# Worked Example: A Two-Helix Minibinder Against a PTS Sugar Transporter Subunit IIA

The target is the PTS sugar transporter subunit IIA from Desulfomicrobiaceae.

Target sequence: MQFSEFLHPSHVLPELSARTKTEVLAELVRPVIPLFPSVSPEAVVQILLERERLGSTAIGDGIAIPHGNVDGLDHIAVVVGRSTQGVEFDSVDHKPVHIITLVLAPAGGAGMHLKVLASLARLLRDVNFRQSFLSAPPSQLFELMTSYPLA

Starting binder sequence: MSEREREERRLRRIIRESREQIAEVLEHLREELRERAEEIRAKAARVRELSSEELARMVREVISEIAAVYNFYASELRYYMRRLLEAARRLAQ

This is the structural model for those sequences.
């Protein structure tokens, strides 16, 4: 599995401006709005917030992987964001998150998005990858994400 | 159909879907653990070729990979279990 199947260069946001969970979810949704024309961006953010309500997708070490199912998608879409300043994301360690990777999946489908999510969680918890990603110039972030092997 | 009947249908659908998603999480966890076991077995076959430093690094990597698999699937399982329980409690009211 390669993230190049799910990640377009325009879906890498090298410096997020948001400070809060709701703001960052809205910011991450913007590049993929064309993929779900029958559902408003605000409705997608609410889907993501409902998932967060029953348990934050912040997995520690400054990482969050917000995800949800959206009507109108026919494939998994991934958006990767970096925040130097940090975003308040209700992490259990009470620290801000600096890497936020949004995963949107087709409604009614279960299975394939779990494998993508598991692979992302494994990649982002790798300390060497994370340090490389946080320190890299913006122009290198897409290549970093797409050149690492996923299981 | 009354408002109560419509809500009960919605809650029963959430329960059914959450049960299906729990089954998917468990199936993926089993598959992932099988794959990790195969990788660990292959690494173990090379133990005799490793220095003490290389062996220590391999052990840390193996433990980190197992923890990542566990933490991810535990988080997803917890989410669907909470969703199921919330719907079941509302249905019982």

Every structure described here, and every gain, loss or absence of change, is a computational estimate and not a measurement.

1. The Arg83Met mutant, altered in the binder's second helix, is predicted to underperform the starting design, which remains the best design so far. Arg83 lies against the target's Leu54, and Met83 does the same. Elsewhere, the binder's His28 picks up a contact with the target's Lys115. The contacts therefore do not explain the loss.

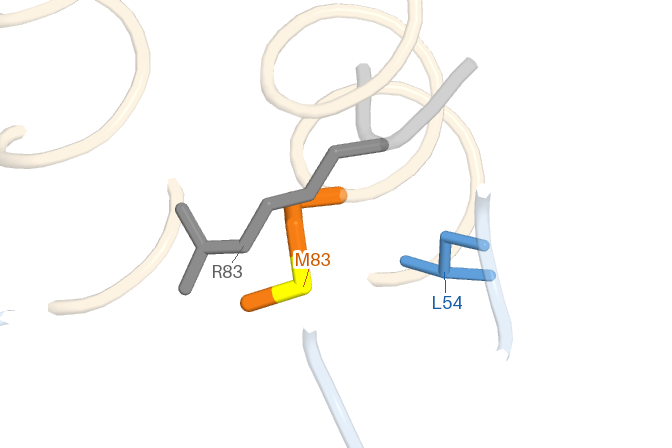
Close-up of Arg83Met, with the old side chain gray, the new one orange and the target's Leu54 blue. Each close-up shows one of several predicted models, with close polar atoms joined by dashes; the text goes by what most predictions agree on, which may be fewer bonds.

2. Our calculations indicate that Glu31Pro+Glu86Gln disfavors complex formation with the target, so neither replacement is kept. In helix 1, Glu31 has only a slight contact with the target's Lys115, and Pro31 has none that lasts. In helix 2, Glu86 forms a salt bridge with the target's Arg53, though the target's Glu50, of like charge, is close by. Gln86 makes no lasting contact. The lost charge pairing probably contributes, but proline also tends to disturb helices, and the two effects are not separated.

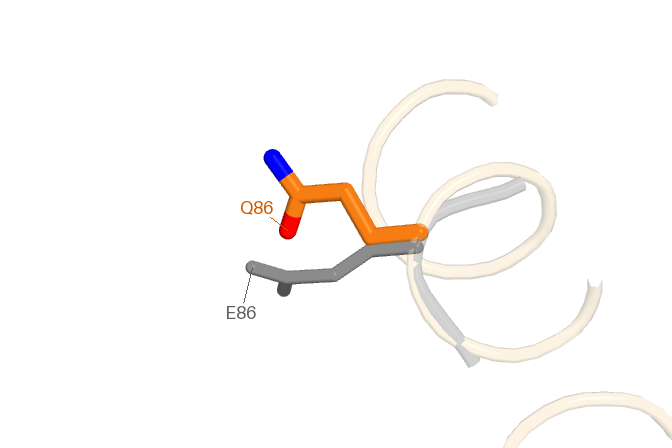
Close-up of Glu86Gln, with the old binder laid onto the new pose and no target residue near enough to be drawn.

3. With His28Ser+Glu76Asn, the predicted affinity of the binder for the target falls, and the best design so far stands. In that design, His28 on helix 1 hydrogen-bonds to the backbone of the target's Gly111 and lies against Gly111 and Leu114. Glu76 on helix 2 forms a salt bridge with the target's Arg51 and a hydrogen bond with His67. The mutant's binding position is not predicted reliably, so its new contacts cannot be read. Losing the negative charge opposite Arg51 may matter, but the pair does not show which replacement is responsible.

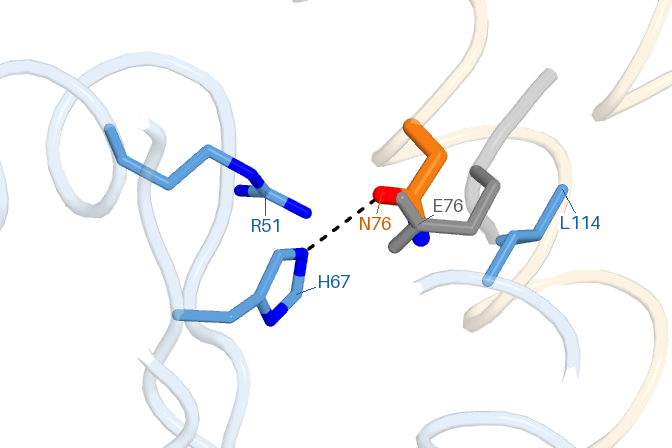
Close-up of Glu76Asn, with the target's Arg51, His67 and Leu114.

4. The Glu17Tyr+Ile40Val mutant is predicted to match the best design so far, which is left unchanged. Both positions are on helix 1, and neither original side chain has a steady contact with the target. Tyr17 makes only glancing contact with the target's Asn69, Gly109 and His113, while Val40 makes none. Elsewhere, binder residues Glu32 and Glu35 gain salt bridges with the target's Arg125 and Arg122, and Phe72 reaches Ile59. Why these additions bring no predicted gain is not clear from the contacts.

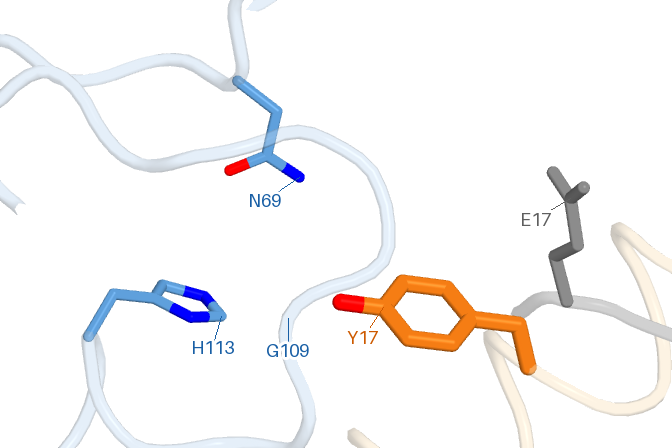
Close-up of Glu17Tyr, with the target's Asn69, Gly109 and His113.

5. Our calculations indicate that Glu35Leu+Phe72Trp+Tyr73Phe+Glu76Val strongly disfavors complex formation with the target, and all four replacements are dropped. Before the change, Glu35 brushes the target's Lys115, Phe72 lies against Leu117 and Ala118, Tyr73 rests on Ala118, and Glu76 bonds to Arg51 and His67. No reliable binding position is predicted for the mutant. Two acids facing basic target residues become nonpolar, which plausibly hurts, but the four effects cannot be told apart.

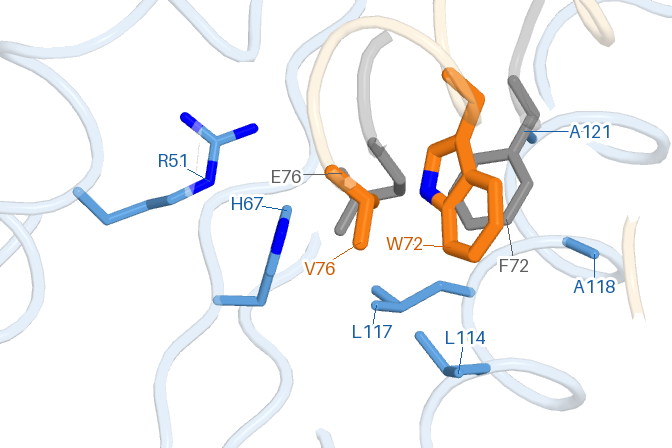
Close-up of Phe72Trp and Glu76Val, with the target's Arg51, His67, Leu114, Leu117, Ala118 and Ala121.

6. With Arg36Glu+Met81Phe, the predicted affinity of the binder for the target rises, and the mutant becomes the best design so far. Arg36, on helix 1, sits near the target's Arg122, a residue of the same charge. Glu36 instead forms a salt bridge with the target's Arg125. Position 81, on helix 2, has no steady contact before or after. Binder residues Glu32 and Val69 also gain contacts with Arg125, and the Asn71 side chain hydrogen-bonds to the backbone of Ile59. Replacing repulsion with attraction is the likely reason, although Met81Phe is not tested separately.

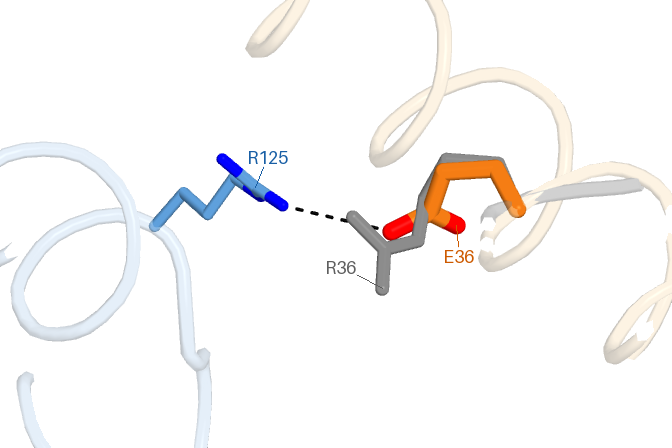
Close-up of Arg36Glu, with the old binder laid onto the new pose and the target's Arg125.

7. The Gln21Thr+Phe72Val mutant is predicted to underperform the best design so far and is not carried forward. Gln21, on helix 1, brushes the target's Gly111 and His113, while Thr21 brushes Ala110. Phe72, on helix 2, lies against the target's Ile59, Leu117, Ala118 and Ala121, but Val72 reaches only Leu117 and Ala118. The binder also shifts: Glu36 pairs with Arg122 instead of Arg125, and Glu32 loses its salt bridge with Arg125. The smaller side chain at position 72 probably fills the nonpolar site less well, though Gln21Thr may contribute.

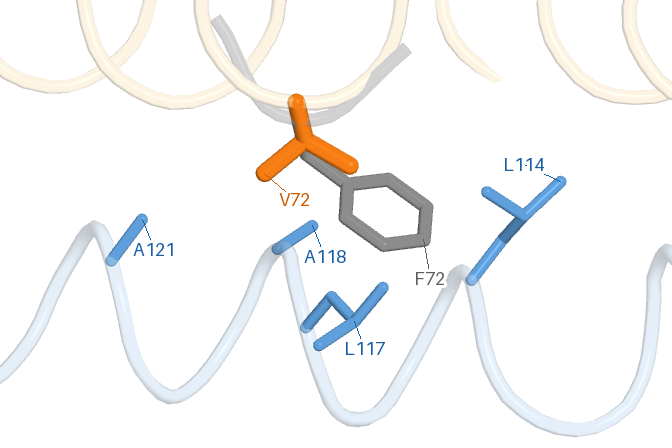
Close-up of Phe72Val, with the old binder laid onto the new pose and the target's Leu114, Leu117, Ala118 and Ala121.

8. Our calculations indicate that Glu76Asn, made alone, disfavors complex formation with the target, and Glu76 is retained. Asn76 keeps the hydrogen bond with the target's His67 but loses the salt bridge with Arg51. New contacts elsewhere, from binder residues Ser64 to Asp61, Asn71 to Val92 and Ser75 to the backbone of Gly55, do not make up for it. Asparagine is polar but uncharged, so the missing charge is the likely cause.

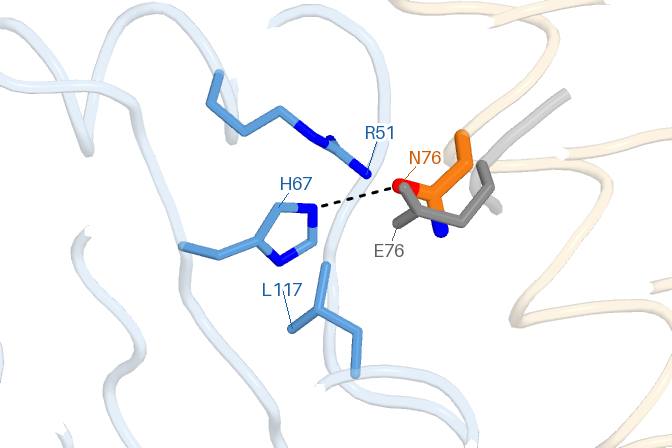
Close-up of Glu76Asn, with the target's Arg51, His67 and Leu117.

9. With Tyr79Asp+Arg83Leu, the predicted affinity of the binder for the target falls sharply, and neither replacement is kept. Tyr79, on helix 2, lies against the target's Arg51 and Leu54, and Arg83 touches Leu54 lightly. The mutant has no reliably predicted binding position. Aspartate could in principle attract Arg51, but it is short and charged, and so is probably a poor cover for Leu54. The share due to Arg83Leu is unknown.

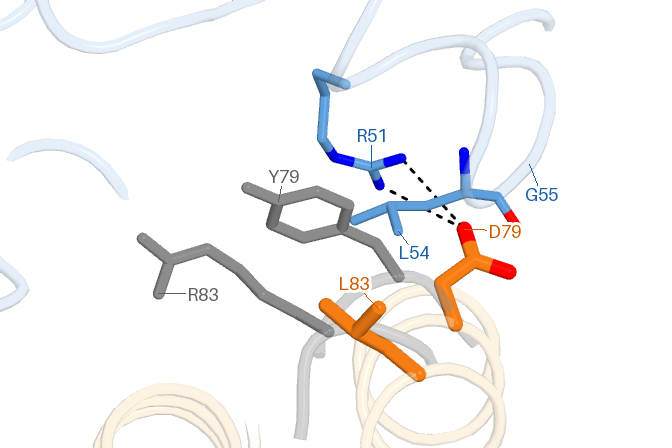
Close-up of Tyr79Asp and Arg83Leu, with the target's Arg51, Leu54 and Gly55.

10. The Tyr79Gln mutant is predicted to match the best design so far, which keeps its tyrosine. Gln79 still lies against the target's Arg51 and Leu54, and it adds a hydrogen bond to Arg51. Binder residues Ser64 and Asn71 also gain contacts with Asp61 and Val92. Glutamine is long enough to keep both original contacts, which may be why losing the aromatic ring costs nothing overall.

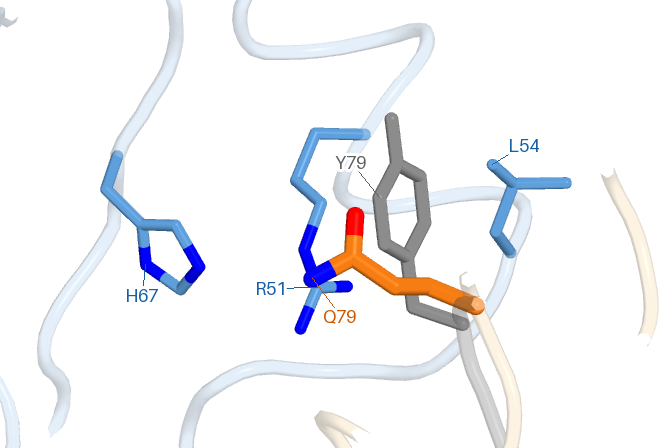
Close-up of Tyr79Gln, with the target's Arg51, Leu54 and His67.

11. Our calculations indicate that Tyr79Trp disfavors complex formation with the target, so Tyr79 stays. Trp79 keeps contact with the target's Arg51 and Leu54. Farther away, Glu36 loses its salt bridge with Arg125, and Asn71 loses its hydrogen bond to the backbone of Ile59. The larger ring system may fit less easily here and disturb those contacts.

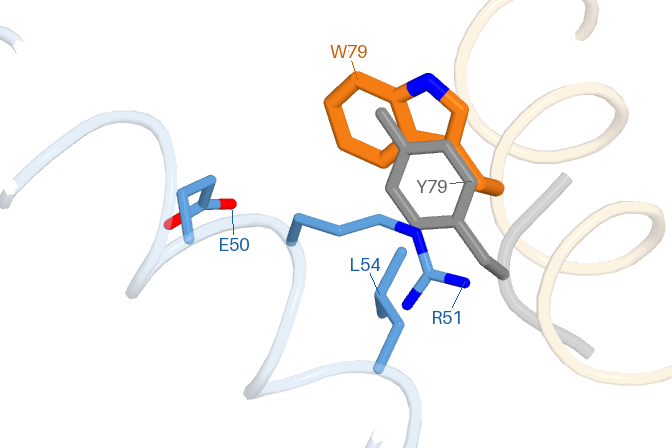
Close-up of Tyr79Trp, with the target's Glu50, Arg51 and Leu54.

12. With Ala68Val, the predicted affinity of the binder for the target rises, and the mutant becomes the best design so far. Ala68, on helix 2, contacts only the target's Arg125. Val68 contacts Arg125 and also Ile59, Asp61 and Ile63. Binder residues Glu39 and Ser64 gain a salt bridge with Arg125 and a hydrogen bond with Asp61. The larger nonpolar side chain probably makes better use of the two isoleucines.

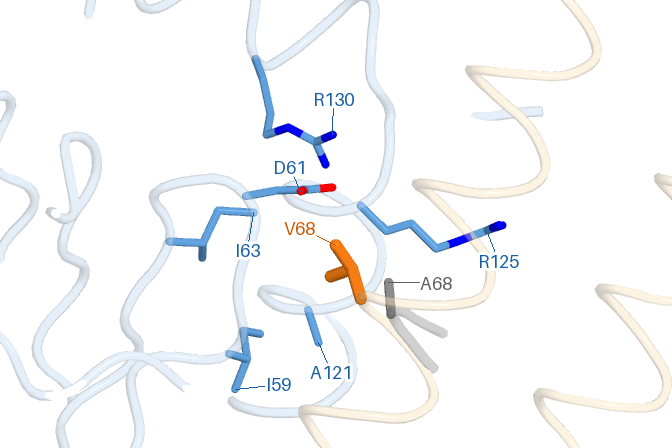
Close-up of Ala68Val, with the target's Ile59, Asp61, Ile63, Ala121, Arg125 and Arg130.

13. The Leu26Met+Arg30Ala+Glu36Asp+Val69Leu mutant is predicted to outperform the best design so far and takes its place. Positions 26 and 30, on helix 1, have no steady target contact before or after. Asp36 keeps the salt bridge with the target's Arg125. On helix 2, Val69 touches only Arg125, whereas Leu69 also reaches Ala121 and Arg122. Binder residues Glu32, Glu39 and Glu65 lose salt bridges with Arg125, though the Glu65 backbone now hydrogen-bonds to it. The wider reach of leucine may help, but the four replacements are not separated.

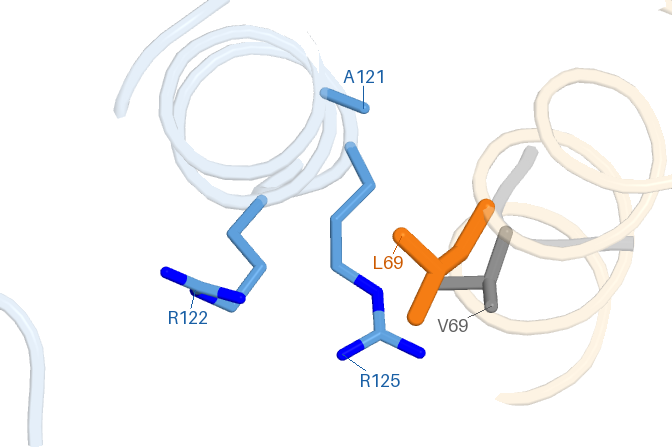
Close-up of Val69Leu, with the target's Ala121, Arg122 and Arg125.

14. Our calculations indicate that Glu24Arg+Leu69Tyr disfavors complex formation with the target, and both replacements are dropped. Glu24, on helix 1, rests against the target's Leu114, while Arg24 only grazes Ala110, Gly111 and Leu114. Tyr69 touches the same three residues as Leu69. Glu39 regains a salt bridge with Arg125, but the Glu65 backbone loses its hydrogen bond to that residue. Arginine brings positive charge to a side of the target already rich in it, a possible cause that the pair leaves unproven.

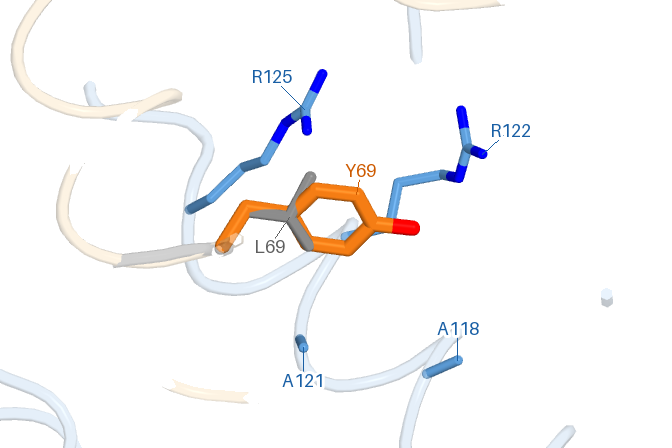
Close-up of Leu69Tyr, with the target's Ala118, Ala121, Arg122 and Arg125.

15. With Tyr73Trp+Arg82Leu, the predicted affinity of the binder for the target falls, and the best design so far is unchanged. Both positions are on helix 2. Tyr73 touches the target's Ala118 lightly, while Trp73 rests firmly against Leu114 and Ala118. Arg82 hydrogen-bonds to the backbone of Leu54 and lies against that residue; Leu82 keeps only the nonpolar contact. The lost hydrogen bond is a plausible cause, though Tyr73Trp may share in it.

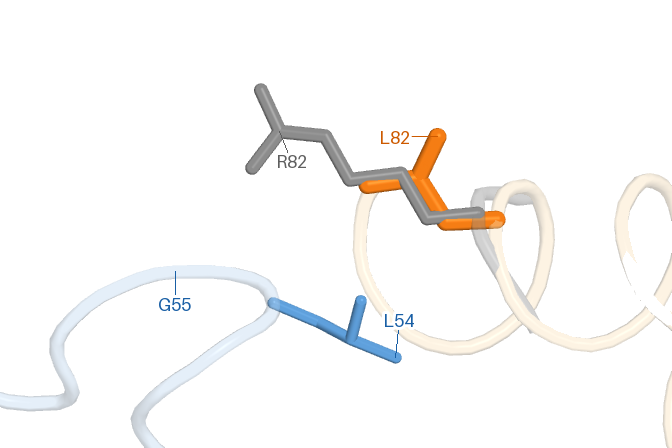
Close-up of Arg82Leu, with the target's Leu54 and Gly55.

16. The His28Glu+Glu32Asp mutant is predicted to outperform the best design so far and replaces it. His28 lies against the target's Leu114 and Lys115. Glu28 forms salt bridges with Lys115 and Arg122 and touches Ala118. Asp32 keeps the salt bridge that Glu32 makes with Arg122, while Glu24 loses its contact with Leu114. The new negative charge between two basic residues probably accounts for much of the gain, though the pair is not separated.

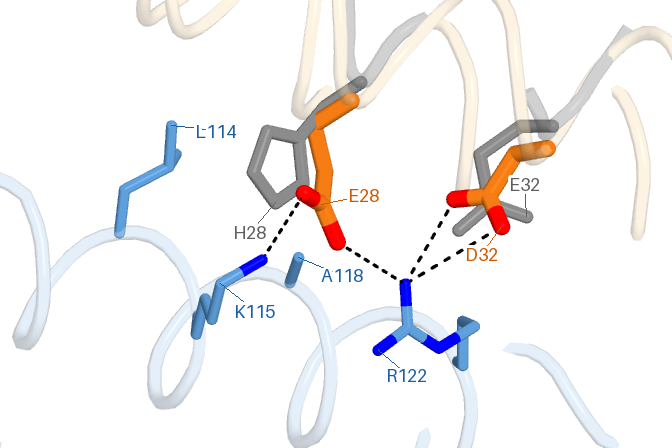
Close-up of His28Glu and Glu32Asp, with the target's Leu114, Lys115, Ala118 and Arg122.

17. Our calculations indicate that Glu61Gln+Glu65Leu strongly disfavors complex formation with the target, and neither replacement is kept. Gln61, on helix 2, still rests against the target's Val127 and adds a hydrogen bond with Asn128. Glu65 touches Arg125, Asp126 and Val127, with its backbone hydrogen-bonded to Arg125 and its side chain to the backbone of Val127. Leu65 touches only Arg125. Leucine cannot replace the side chain's hydrogen bond or charge, which probably outweighs any relief from the nearby Asp126, but the pair leaves some doubt.

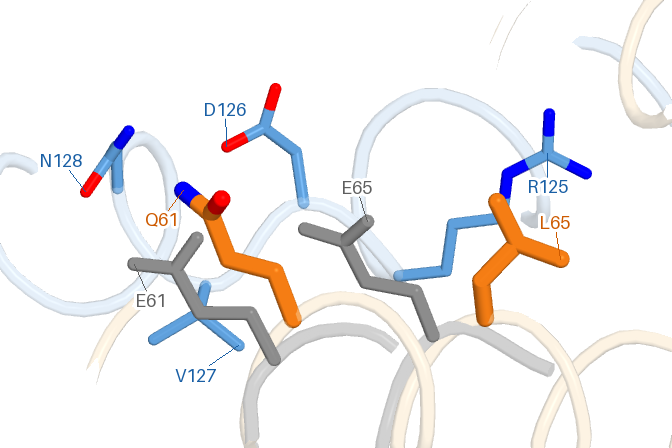
Close-up of Glu61Gln and Glu65Leu, with the target's Arg125, Asp126, Val127 and Asn128.

The best design overall is the His28Glu+Glu32Asp mutant, which is predicted to be far better than the starting design. It carries Leu26Met, His28Glu, Arg30Ala, Glu32Asp, Arg36Asp, Ala68Val, Val69Leu and Met81Phe.

Final binder sequence: MSEREREERRLRRIIRESREQIAEVMEELAEDLREDAEEIRAKAARVRELSSEELARMVREVISEIAVLYNFYASELRYYFRRLLEAARRLAQ

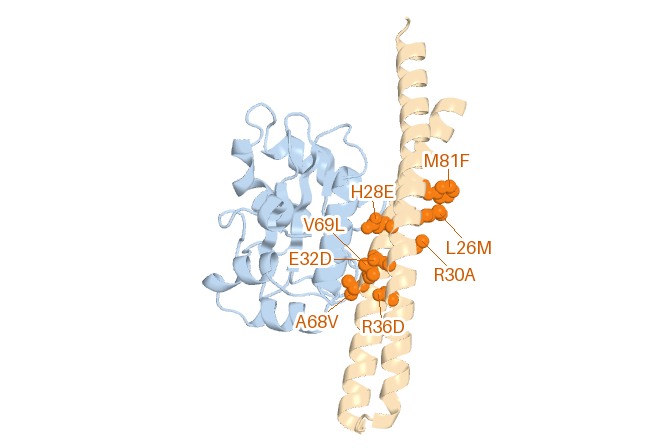
The whole final complex, with the target pale blue, the binder pale orange and the side chains that differ from the start shown as orange spheres.

What this target wants from a binder, as far as the predictions show, is negative charge set around a nonpolar center. On helix 1, they favor acids at positions 28, 32 and 36, facing the target's Lys115, Arg122 and Arg125. On helix 2, they favor glutamate at position 76, where the single replacement by asparagine points to the value of the salt bridge with Arg51. Glutamates at 65 and 86 also appear useful, though each was tested only alongside another replacement.

Between these charges, the predictions favor nonpolar side chains that fit: valine at 68, supported by a single replacement, and, less certainly, leucine at 69 and phenylalanine at 72. Position 79 accepts tyrosine or glutamine, but not the larger tryptophan. Arginine at 82 seems worth keeping for its hydrogen bond to the backbone of Leu54, and arginine at 83 is also favored, for reasons the contacts do not reveal.

The predictions advise against placing positive charge near Arg122 and Arg125, against giving up the acid opposite Arg51, and against assuming that a larger side chain or an extra contact will improve binding.